Fitting a nanobody to a beta-helix protein from Haladaptatus

How can a binder hold a surface where charged, polar and greasy groups sit side by side? Covering a hydrophobic side chain is usually favorable, but covering a polar one strips away its water and calls for a replacement partner. The target here, a right-handed parallel beta-helix repeat-containing protein from an unclassified Haladaptatus, poses this problem across a site built mostly of loops, with acids, arginines, amides and aliphatic residues intermixed.

Target sequence: MISSPGTYHITQDIQGGQLAKSCITINASHVTLNGRDHIIIGRGVTDSTAILIQNRMGITDVSVNSVRIRRWNRGVHIVNASQVTVQNVDAWLNAEGVTVWNSSEIKIVGGRLTRNLIGLVVDDSSSQIAVSKAHIEQNQINVDWAYNRSETKTTSNS

The binder is a 126-residue nanobody (VHH), whose binding loops are CDR1, CDR2 and CDR3.

Starting sequence: QVQLVESGGGPVEAGGSLRLSCAASGRTSSIYAMAWFRQAPGKEREFLSVLLTYRPRASIADSVKGRFTMSRDPAKITVYLQMNGLKPEDTAVYYCAAIGPDGVFRNLGDDAFDDWGQGTQVTVSS

This is the structural model for those sequences.
């Protein structure tokens, strides 16, 4: 669990726990997580998440960089957060690559969300979601926008 | 083993509506997701929608978003595909499929889904 501001590094490949609901939980603001191209491999546990960004009090200013994610229900799950950057994240063969819930000012920059059931999911309470230079392709559904996109259409790039 | 049986297909006029059902039986506790596909004559099978067991809302493919919705009856292991504003181009055999925990993590496409129904024909006349 990452519960303090700072820069954190993944230094080796990670296998998800058999009963764990999340592998890495970020519940603090002002966090940078550097994956260093390591892989986080899940076990397909129902409702499991590789990287969870969540705090009941809300979270702001988080970046997740250069990590590879496979075999999770959710690759990166962003909840009740703002100013989050998901950069150069490769997620494949998950149920959902990146999920955004009740969050705003979210940037997905570079990386690949491919061969998931759903590449990117954005719920109806989220806003200001930008995608640039990311390959969101070869999923059963590349992007699932649950809210009225007419209010934020100019920022979507899939 | 999971058995899937689709129903509710048939002829319908353009602009009409149909509701397809897919009843699951057998080892249904192993179901991770249920999905709808269709295959028109001479075309590859097309993914339409998926409902993951841990989510309350299904995800719908862009090609049919706004016209088709998917839902579930939690009292029964049954999913539905509500099809509105039907067009002749929607004429196809519609399939229900189910995926267990390991299926989504091997590969996508037909090989990812472990169990398939026999299909139900939908024919939309102009």
């Amino acid at each position: 669990m990452i519960s303090s501001p700072g820069t954190y590094h993944i230094t080796q490949d990670i296998q998800g726990g058999q009963l764990a609901k999340s592998c890495i939980t970020i519940n603090a603001s002002h966090v940078t997580l550097n994956g260093r191209d390591h892989i986080i491999i899940g076990r397909g546990v129902t409702d499991s998440t590789a990287i969870l960004i969540q705090n009941r009090m809300g979270i702001t200013d988080v970046s997740v960089n250069s990590v590879r994610i496979r075999r999770w229900n959710r690759g990166v799950h962003i909840v009740n957060a703002s100013q989050v950057t998901v950069q150069n994240v490769d997620a494949w063969l998950n149920a959902e690559g990146v999920t955004v819930w009740n969050s705003s000012e979210i940037k997905i920059v570079g990386g690949r969300l491919t061969r998931n059931l759903i590449g990117l999911v954005v719920d109806d309470s989220s806003s200001q979601i930008a995608v640039s230079k990311a390959h969101i392709e070869q999923n059963q559904i590349n992007v699932d926008w649950a809210y009225n996109r007419s209010e934020t259409k100019t920022t979507s790039n899939s | 083993q999971v058995q899937l049986v689709e129903s509710g297909g048939g002829p319908v006029e353009a602009g009409g509506s149909l509701r397809l059902s897919c009843a699951a039986s057998g080892r249904t506790s192993s179901i991770y997701a249920m999905a709808w596909f269709r295959q028109a004559p001479g075309k590859e099978r097309e993914f339409l929608s998926v409902l993951l067991t841990y989510r309350p809302r299904a995800s719908i493919a862009d090609s049919v978003k706004g016209r088709f919705t998917m839902s579930r009856d939690p009292a029964k292991i049954t999913v539905y595909l509500q099809m509105n504003g039907l067009k002749p181009e929607d004429t196809a055999v519609y399939y229900c499929a189910a995926i267990g925990p390991d299926g989504v993590f091997r590969n996508l496409g037909d090989d990812a889904f472990d169990d398939w129904g026999q299909g139900t024909q939908v024919t939309v006349s102009s």

Residues are numbered sequentially along each chain, without an antibody numbering scheme. All structures and binding changes here are computed, and none is measured. Each variant is made from the best design so far, the incumbent, and compared with it. Mutations are always in the binder.

1. In CDR2, R57 forms a salt bridge with target D144 and rests against A146. What is the effect of R57→Q on binding? Prediction: Neutral. Glutamine makes no steady contact, so this salt bridge appears dispensable, perhaps because binder S59 and K65 also engage D144. The incumbent stays.

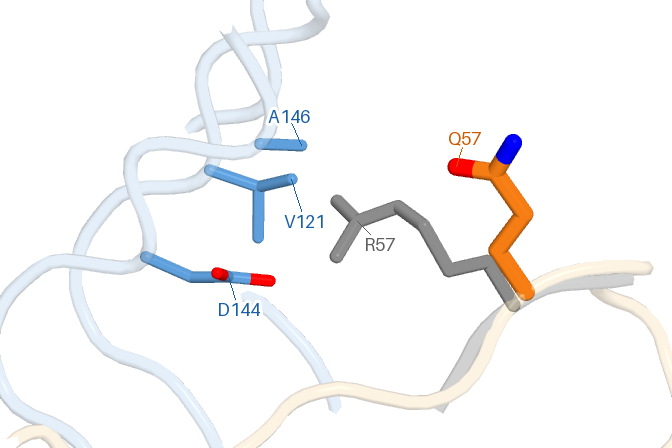
R57→Q near target V121, D144 and A146, with the old side chain gray, the new one orange and target residues blue. Here and below, any dashes link polar atoms that lie close in one sampled model; some don't hold up in repeat predictions, and the text doesn't count them.

2. S59 in CDR2 touches target I118 and hydrogen-bonds to D144. F105 in CDR3 lies against target G44, R71, W72 and N94, its backbone bonded to R70. What is S59→A + F105→I likely to do to binding? Prediction: Likely diminish it. Alanine keeps the packing but cannot make the hydrogen bond, while isoleucine shifts to target L93, N94, A95 and L117. Losing either the hydroxyl or the ring could be responsible. Neither mutation is kept.

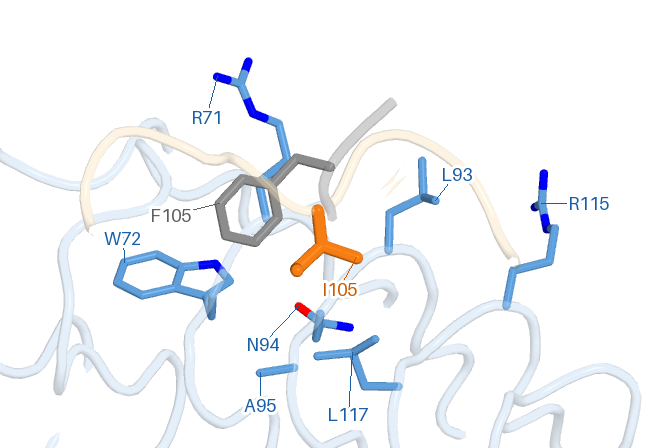
F105→I among target R71, W72, L93, N94, A95 and L117.

3. V50 in CDR2 packs against target I118, and F105 sits by G44, R71, W72 and N94. Would V50→Y + F105→I hurt the binder's grip? Prediction: Yes, it would weaken it greatly. No reliable binding arrangement emerges. Since the previous variant still docks with I105, suspicion falls on tyrosine being too bulky at position 50, though it is not tested alone. Both are dropped.

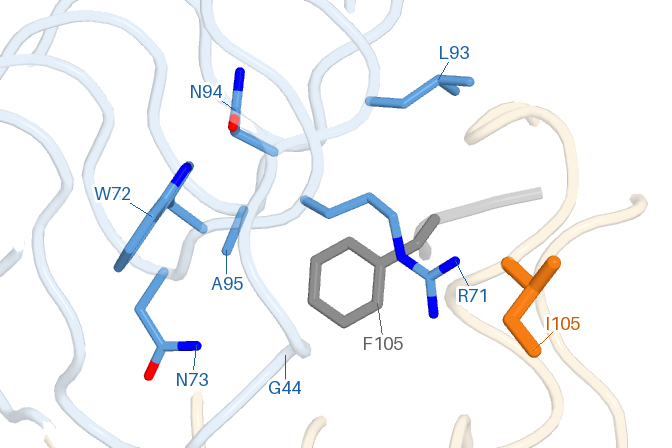
F105→I, with the variant overlaid on the earlier design's pose, near target G44, R71, W72 and N94.

4. In CDR2, T53 grazes target T46, and S59 contacts I118 and hydrogen-bonds to D144. How does T53→A + S59→I affect binding? Prediction: Negative. A53 has no stable partner. I59 adds packing with target I141 but loses the hydrogen bond, and binder Y54 loses its bond to the N73 backbone. Extra hydrophobic contact may be a poor trade for these polar links. The incumbent stands.

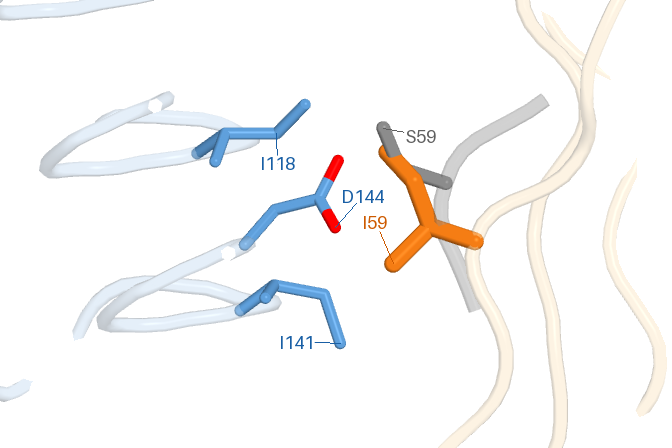
S59→I beside target I118, I141 and D144.

5. R57 pairs with target D144 and touches A146, while S59 meets both D144 and I118. What is R57→T + S59→R likely to do to binding? Prediction: Likely diminish it severely. The complex can no longer be placed with confidence. Position 57 has already tolerated glutamine, so the likelier culprit is a long, charged arginine crowding the space serine occupies. The pair is discarded.

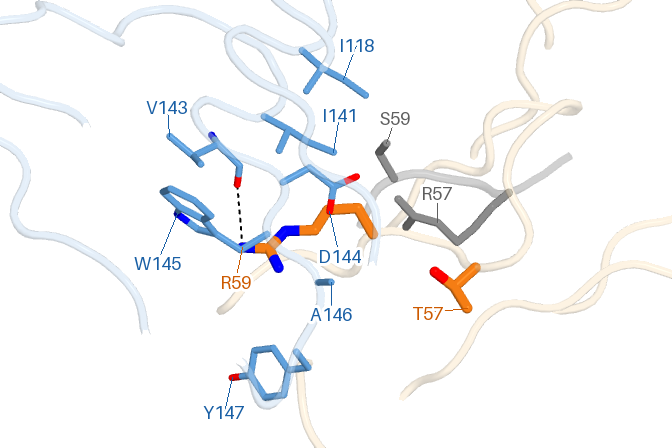
R57→T + S59→R near target I118, I141, D144 and A146.

6. A58 in CDR2 only brushes target D144, and V104 in CDR3 leans on L117. Would A58→H + V104→A hurt the grip? Prediction: No, binding should hold steady. H58 remains marginal, and A104 just reaches target R71. Binder D102 loses its salt bridge to R71, but F113 picks up contact with L117, which may compensate. The incumbent remains.

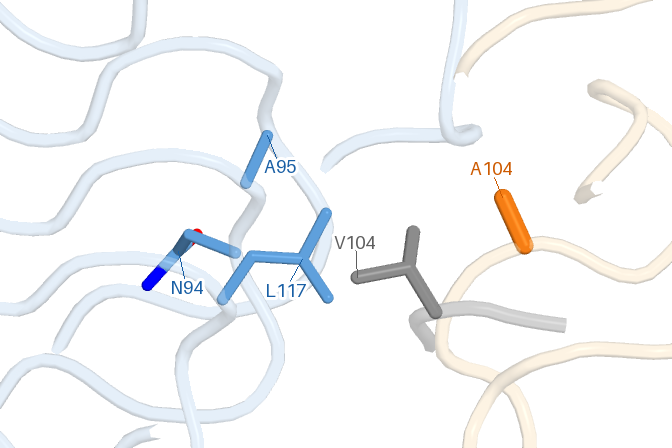
V104→A near target N94, A95 and L117.

7. L52 in CDR2 packs against target A95 and E96, while N107 in CDR3 skims L93. What is the effect of L52→V + N107→Q on binding? Prediction: Negative. Q107 still only skims L93, and V52 leaves A95 and E96 for a faint touch on L117. Nearby, binder Y54 loses packing with target D47 and E96. Valine is plausibly too short, although the mutations are not separated. Neither carries forward.

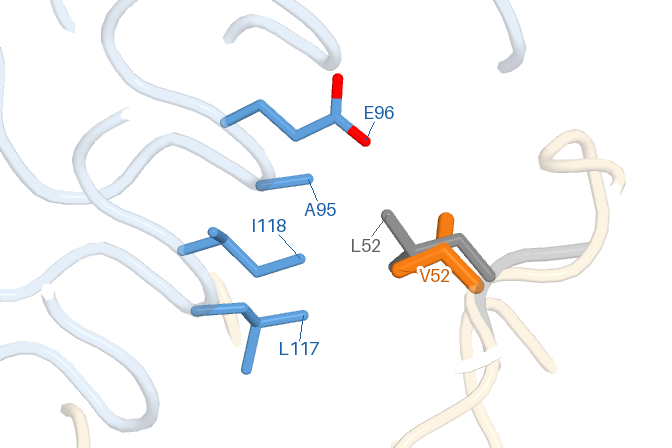
L52→V near target A95, E96, L117 and I118.

8. T53 makes slight contact with target T46, and L108 in CDR3 lies on R115, N116 and Q140. What is T53→N + L108→P likely to do to binding? Prediction: Likely enhance it. N53 hydrogen-bonds to T46, P108 packs against R115, N139 and Q140, and the backbone of binder G109 gains a bond to Q140. Proline may stiffen the loop in a useful shape, but the new bond from N53 could matter as much. This variant becomes the incumbent.

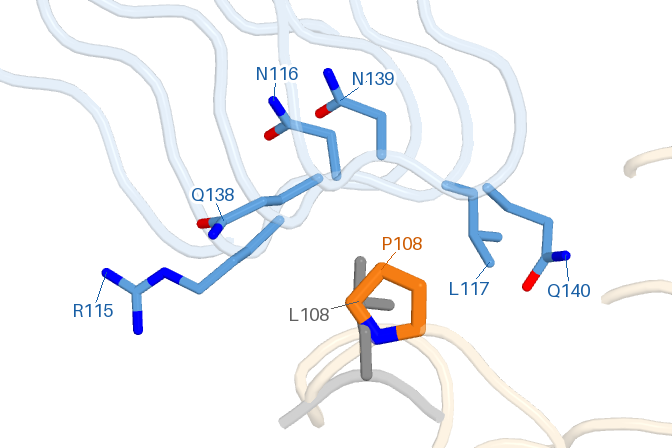
L108→P beside target R115, N116, N139 and Q140.

9. In CDR3, G103 has no steady partner and R106 hardly reaches target L93. Would G103→T + R106→E hurt the grip? Prediction: No, it would improve it. T103 makes a backbone-to-backbone hydrogen bond with target V45, E106 forms a salt bridge with R71, and the backbone of binder P101 bonds to T46. The gain may come from the better-seated loop, from removing a positive charge near R71, or both. Both mutations join the incumbent.

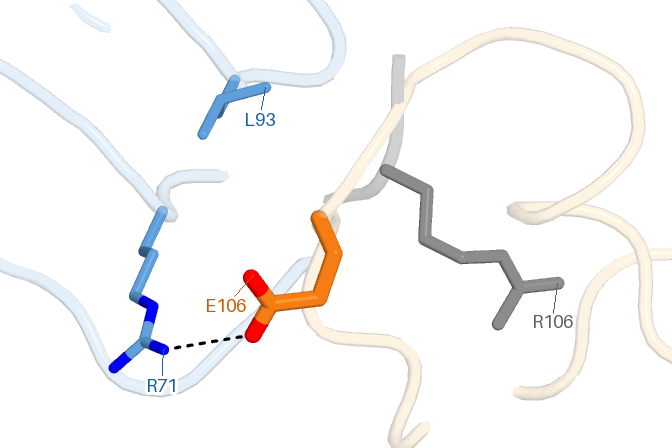
R106→E near target R71 and L93.

10. Y54 in CDR2 packs against target N73, R74 and E96 and hydrogen-bonds to N73 and E96. What is the effect of Y54→K on binding? Prediction: Negative, and strongly so. Lysine finds a salt bridge with target D47 but gives up all of tyrosine's contacts. An ion pair apparently cannot replace a broad ring tipped with a hydroxyl. Y54 stays.

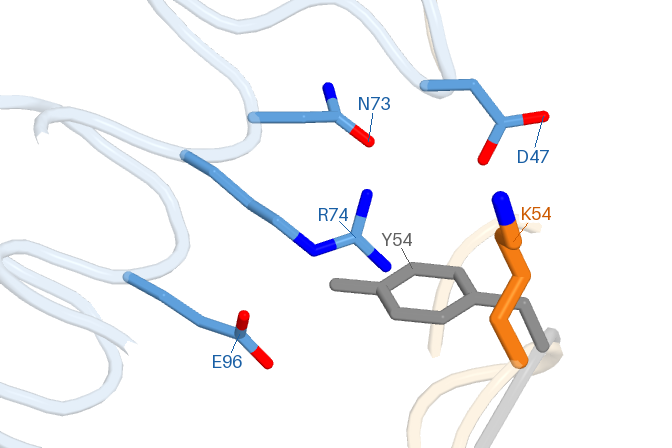
Y54→K among target D47, N73, R74 and E96.

11. T103 pairs its backbone with target V45, and F105 now rests on V45, L93, N94, A95 and L117. What is T103→V + F105→Y likely to do to binding? Prediction: Likely diminish it sharply. V103 loses the backbone bond and only grazes target R43 and G44, while Y105 packs against just G44 and L93. The added hydroxyl may suit the largely hydrophobic patch poorly, or losing threonine's hydroxyl may unsettle the loop. Both are set aside.

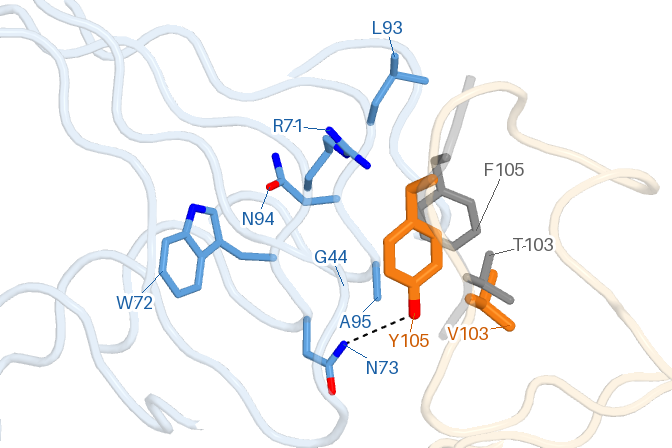
T103→V + F105→Y near target G44, L93, N94 and A95.

12. Y32 in CDR1 packs against target V45, N73 and A95 and hydrogen-bonds to N73. Would Y32→Q hurt the grip? Prediction: No, it would improve it. Glutamine keeps a bond to N73, adds one to the G44 backbone and touches T46. Binder V50 and L52 also regain packing with target I118 and A95, respectively. A slim amide that both donates and accepts hydrogen bonds seems to suit this polar spot better than a ring. The incumbent now carries Q32.

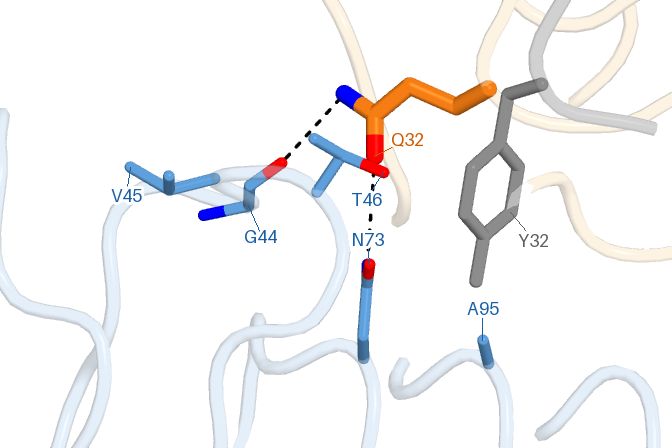
Y32→Q among target G44, V45, T46, N73 and A95.

13. F113 in CDR3 rests against target L117. How does F113→T affect binding? Prediction: Negative. Threonine has no lasting target contact, and binder V50 and V104 lose their packing with I118 and G44. The large ring probably helps cover L117 and may also brace the loop. F113 is retained.

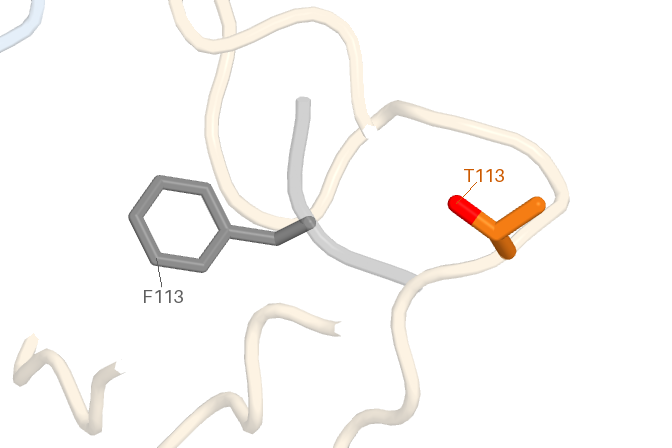
F113→T, with the old binder overlaid on the new pose and no target residue close enough to draw.

14. Q32 hydrogen-bonds to target N73 and the G44 backbone and touches T46, while N107 lightly contacts L93. What is Q32→Y + N107→E likely to do to binding? Prediction: Likely diminish it. E107 stays peripheral. Tyrosine returns to V45, N73 and A95, and the packing gained in variant 12 disappears. That reversal points to position 32, though a cost from E107 cannot be excluded. The incumbent holds.

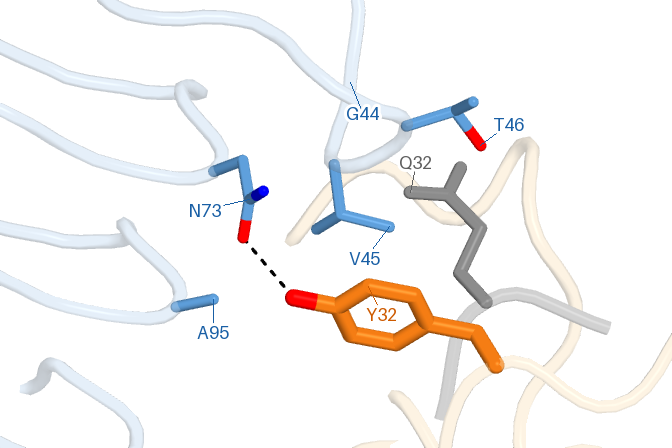
Q32→Y among target G44, V45, T46, N73 and A95.

15. D102 in CDR3, which pairs with target R71 in the starting design, has no steady contact in the incumbent. Would D102→H hurt the grip? Prediction: No, binding should hold steady. Histidine finds no partner either, and binder V104 slips off target G44 at no evident cost. Position 102 seems to contribute little here, and D102 stays.

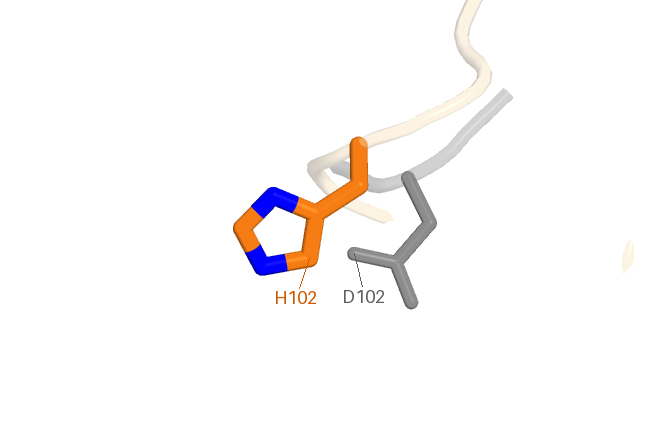
D102→H, with no target residue near enough to be drawn.

16. E106 forms a salt bridge with target R71. What is the effect of E106→L on binding? Prediction: Neutral. Leucine packs against R71, as does binder F105, and the backbone of binder V104 bonds to it. These contacts may offset the lost ion pair, so the gain in variant 9 need not depend on a negative charge here. The incumbent keeps E106.

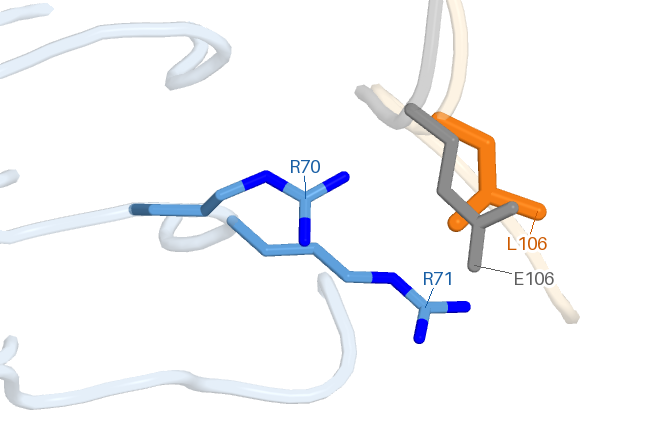
E106→L beside target R70 and R71.

17. L52 lies against target A95 and E96. What is L52→P likely to do to binding? Prediction: Likely diminish it. Proline makes no consistent contact with the target. Like valine earlier, it probably lacks leucine's reach, and it may also constrain the CDR2 backbone. L52 remains.

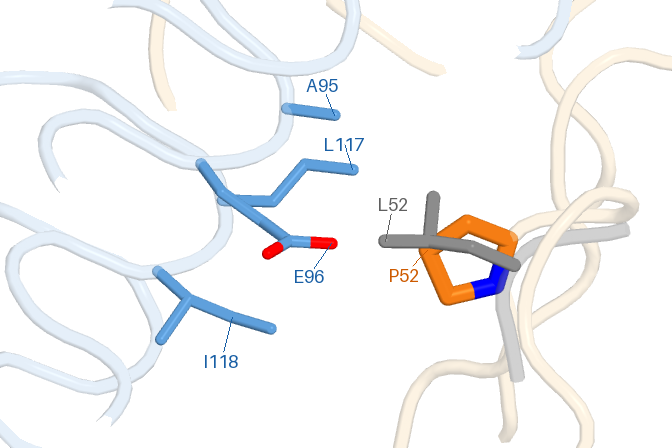
L52→P near target A95, E96, L117 and I118.

18. Y54 packs against target D47, N73, R74 and E96, with hydrogen bonds to E96 and the N73 backbone. Would Y54→S hurt the grip? Prediction: Yes, it would weaken it greatly. Serine hydrogen-bonds to N73 and, through backbone, to R74, but the ring's packing vanishes, and binder Q32 loses its bonds to G44 and N73. Together with the lysine result, this suggests that polar links alone cannot stand in for tyrosine. The mutation is dropped.

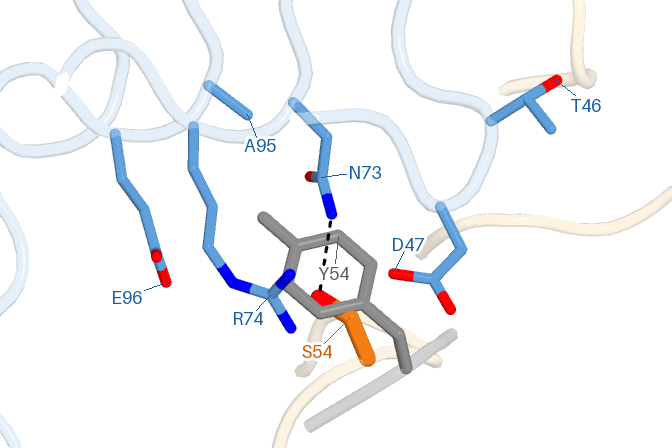
Y54→S among target D47, N73, R74 and E96.

The best design overall is variant 12, which carries Y32→Q + T53→N + G103→T + R106→E + L108→P. It is predicted to bind far better than the starting design, with a confidently modelled interface.

Final sequence: QVQLVESGGGPVEAGGSLRLSCAASGRTSSIQAMAWFRQAPGKEREFLSVLLNYRPRASIADSVKGRFTMSRDPAKITVYLQMNGLKPEDTAVYYCAAIGPDTVFENPGDDAFDDWGQGTQVTVSS

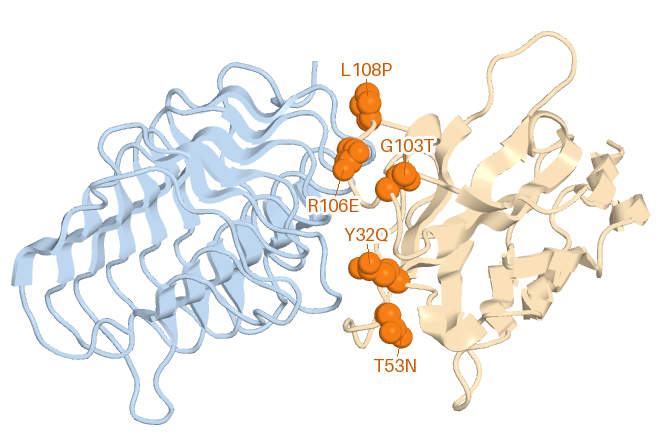
The final complex, with the target pale blue, the binder pale orange and side chains that differ from the start as orange spheres.

What does this target want from a binder? The predictions favor tyrosine at binder position 54, spanning target D47, N73, R74 and E96, with leucine at 52 reaching A95 and E96, and glutamine at 32 bonding to N73 and the G44 backbone. They favor phenylalanine at 113 over target L117. Paired mutations suggest, less firmly, keeping phenylalanine at 105 on the patch from L93 to A95, a compact valine at 50 against I118, and serine at 59 to bond with D144. Binder F47, R55 and K65 also contact the target but are never varied.

N53 with P108, and T103 with E106, are favored as pairs, although N53 and T103 show no firm contact in the final model. Positions 57, 58, 102 and 104 look tolerant of the changes tried, and 106 accepts glutamate or leucine against target R71. The predictions argue most strongly against replacing the ring at 54, and also against shortening 52 or 113, restoring tyrosine at 32 and, probably, adding bulk at 50 or 59.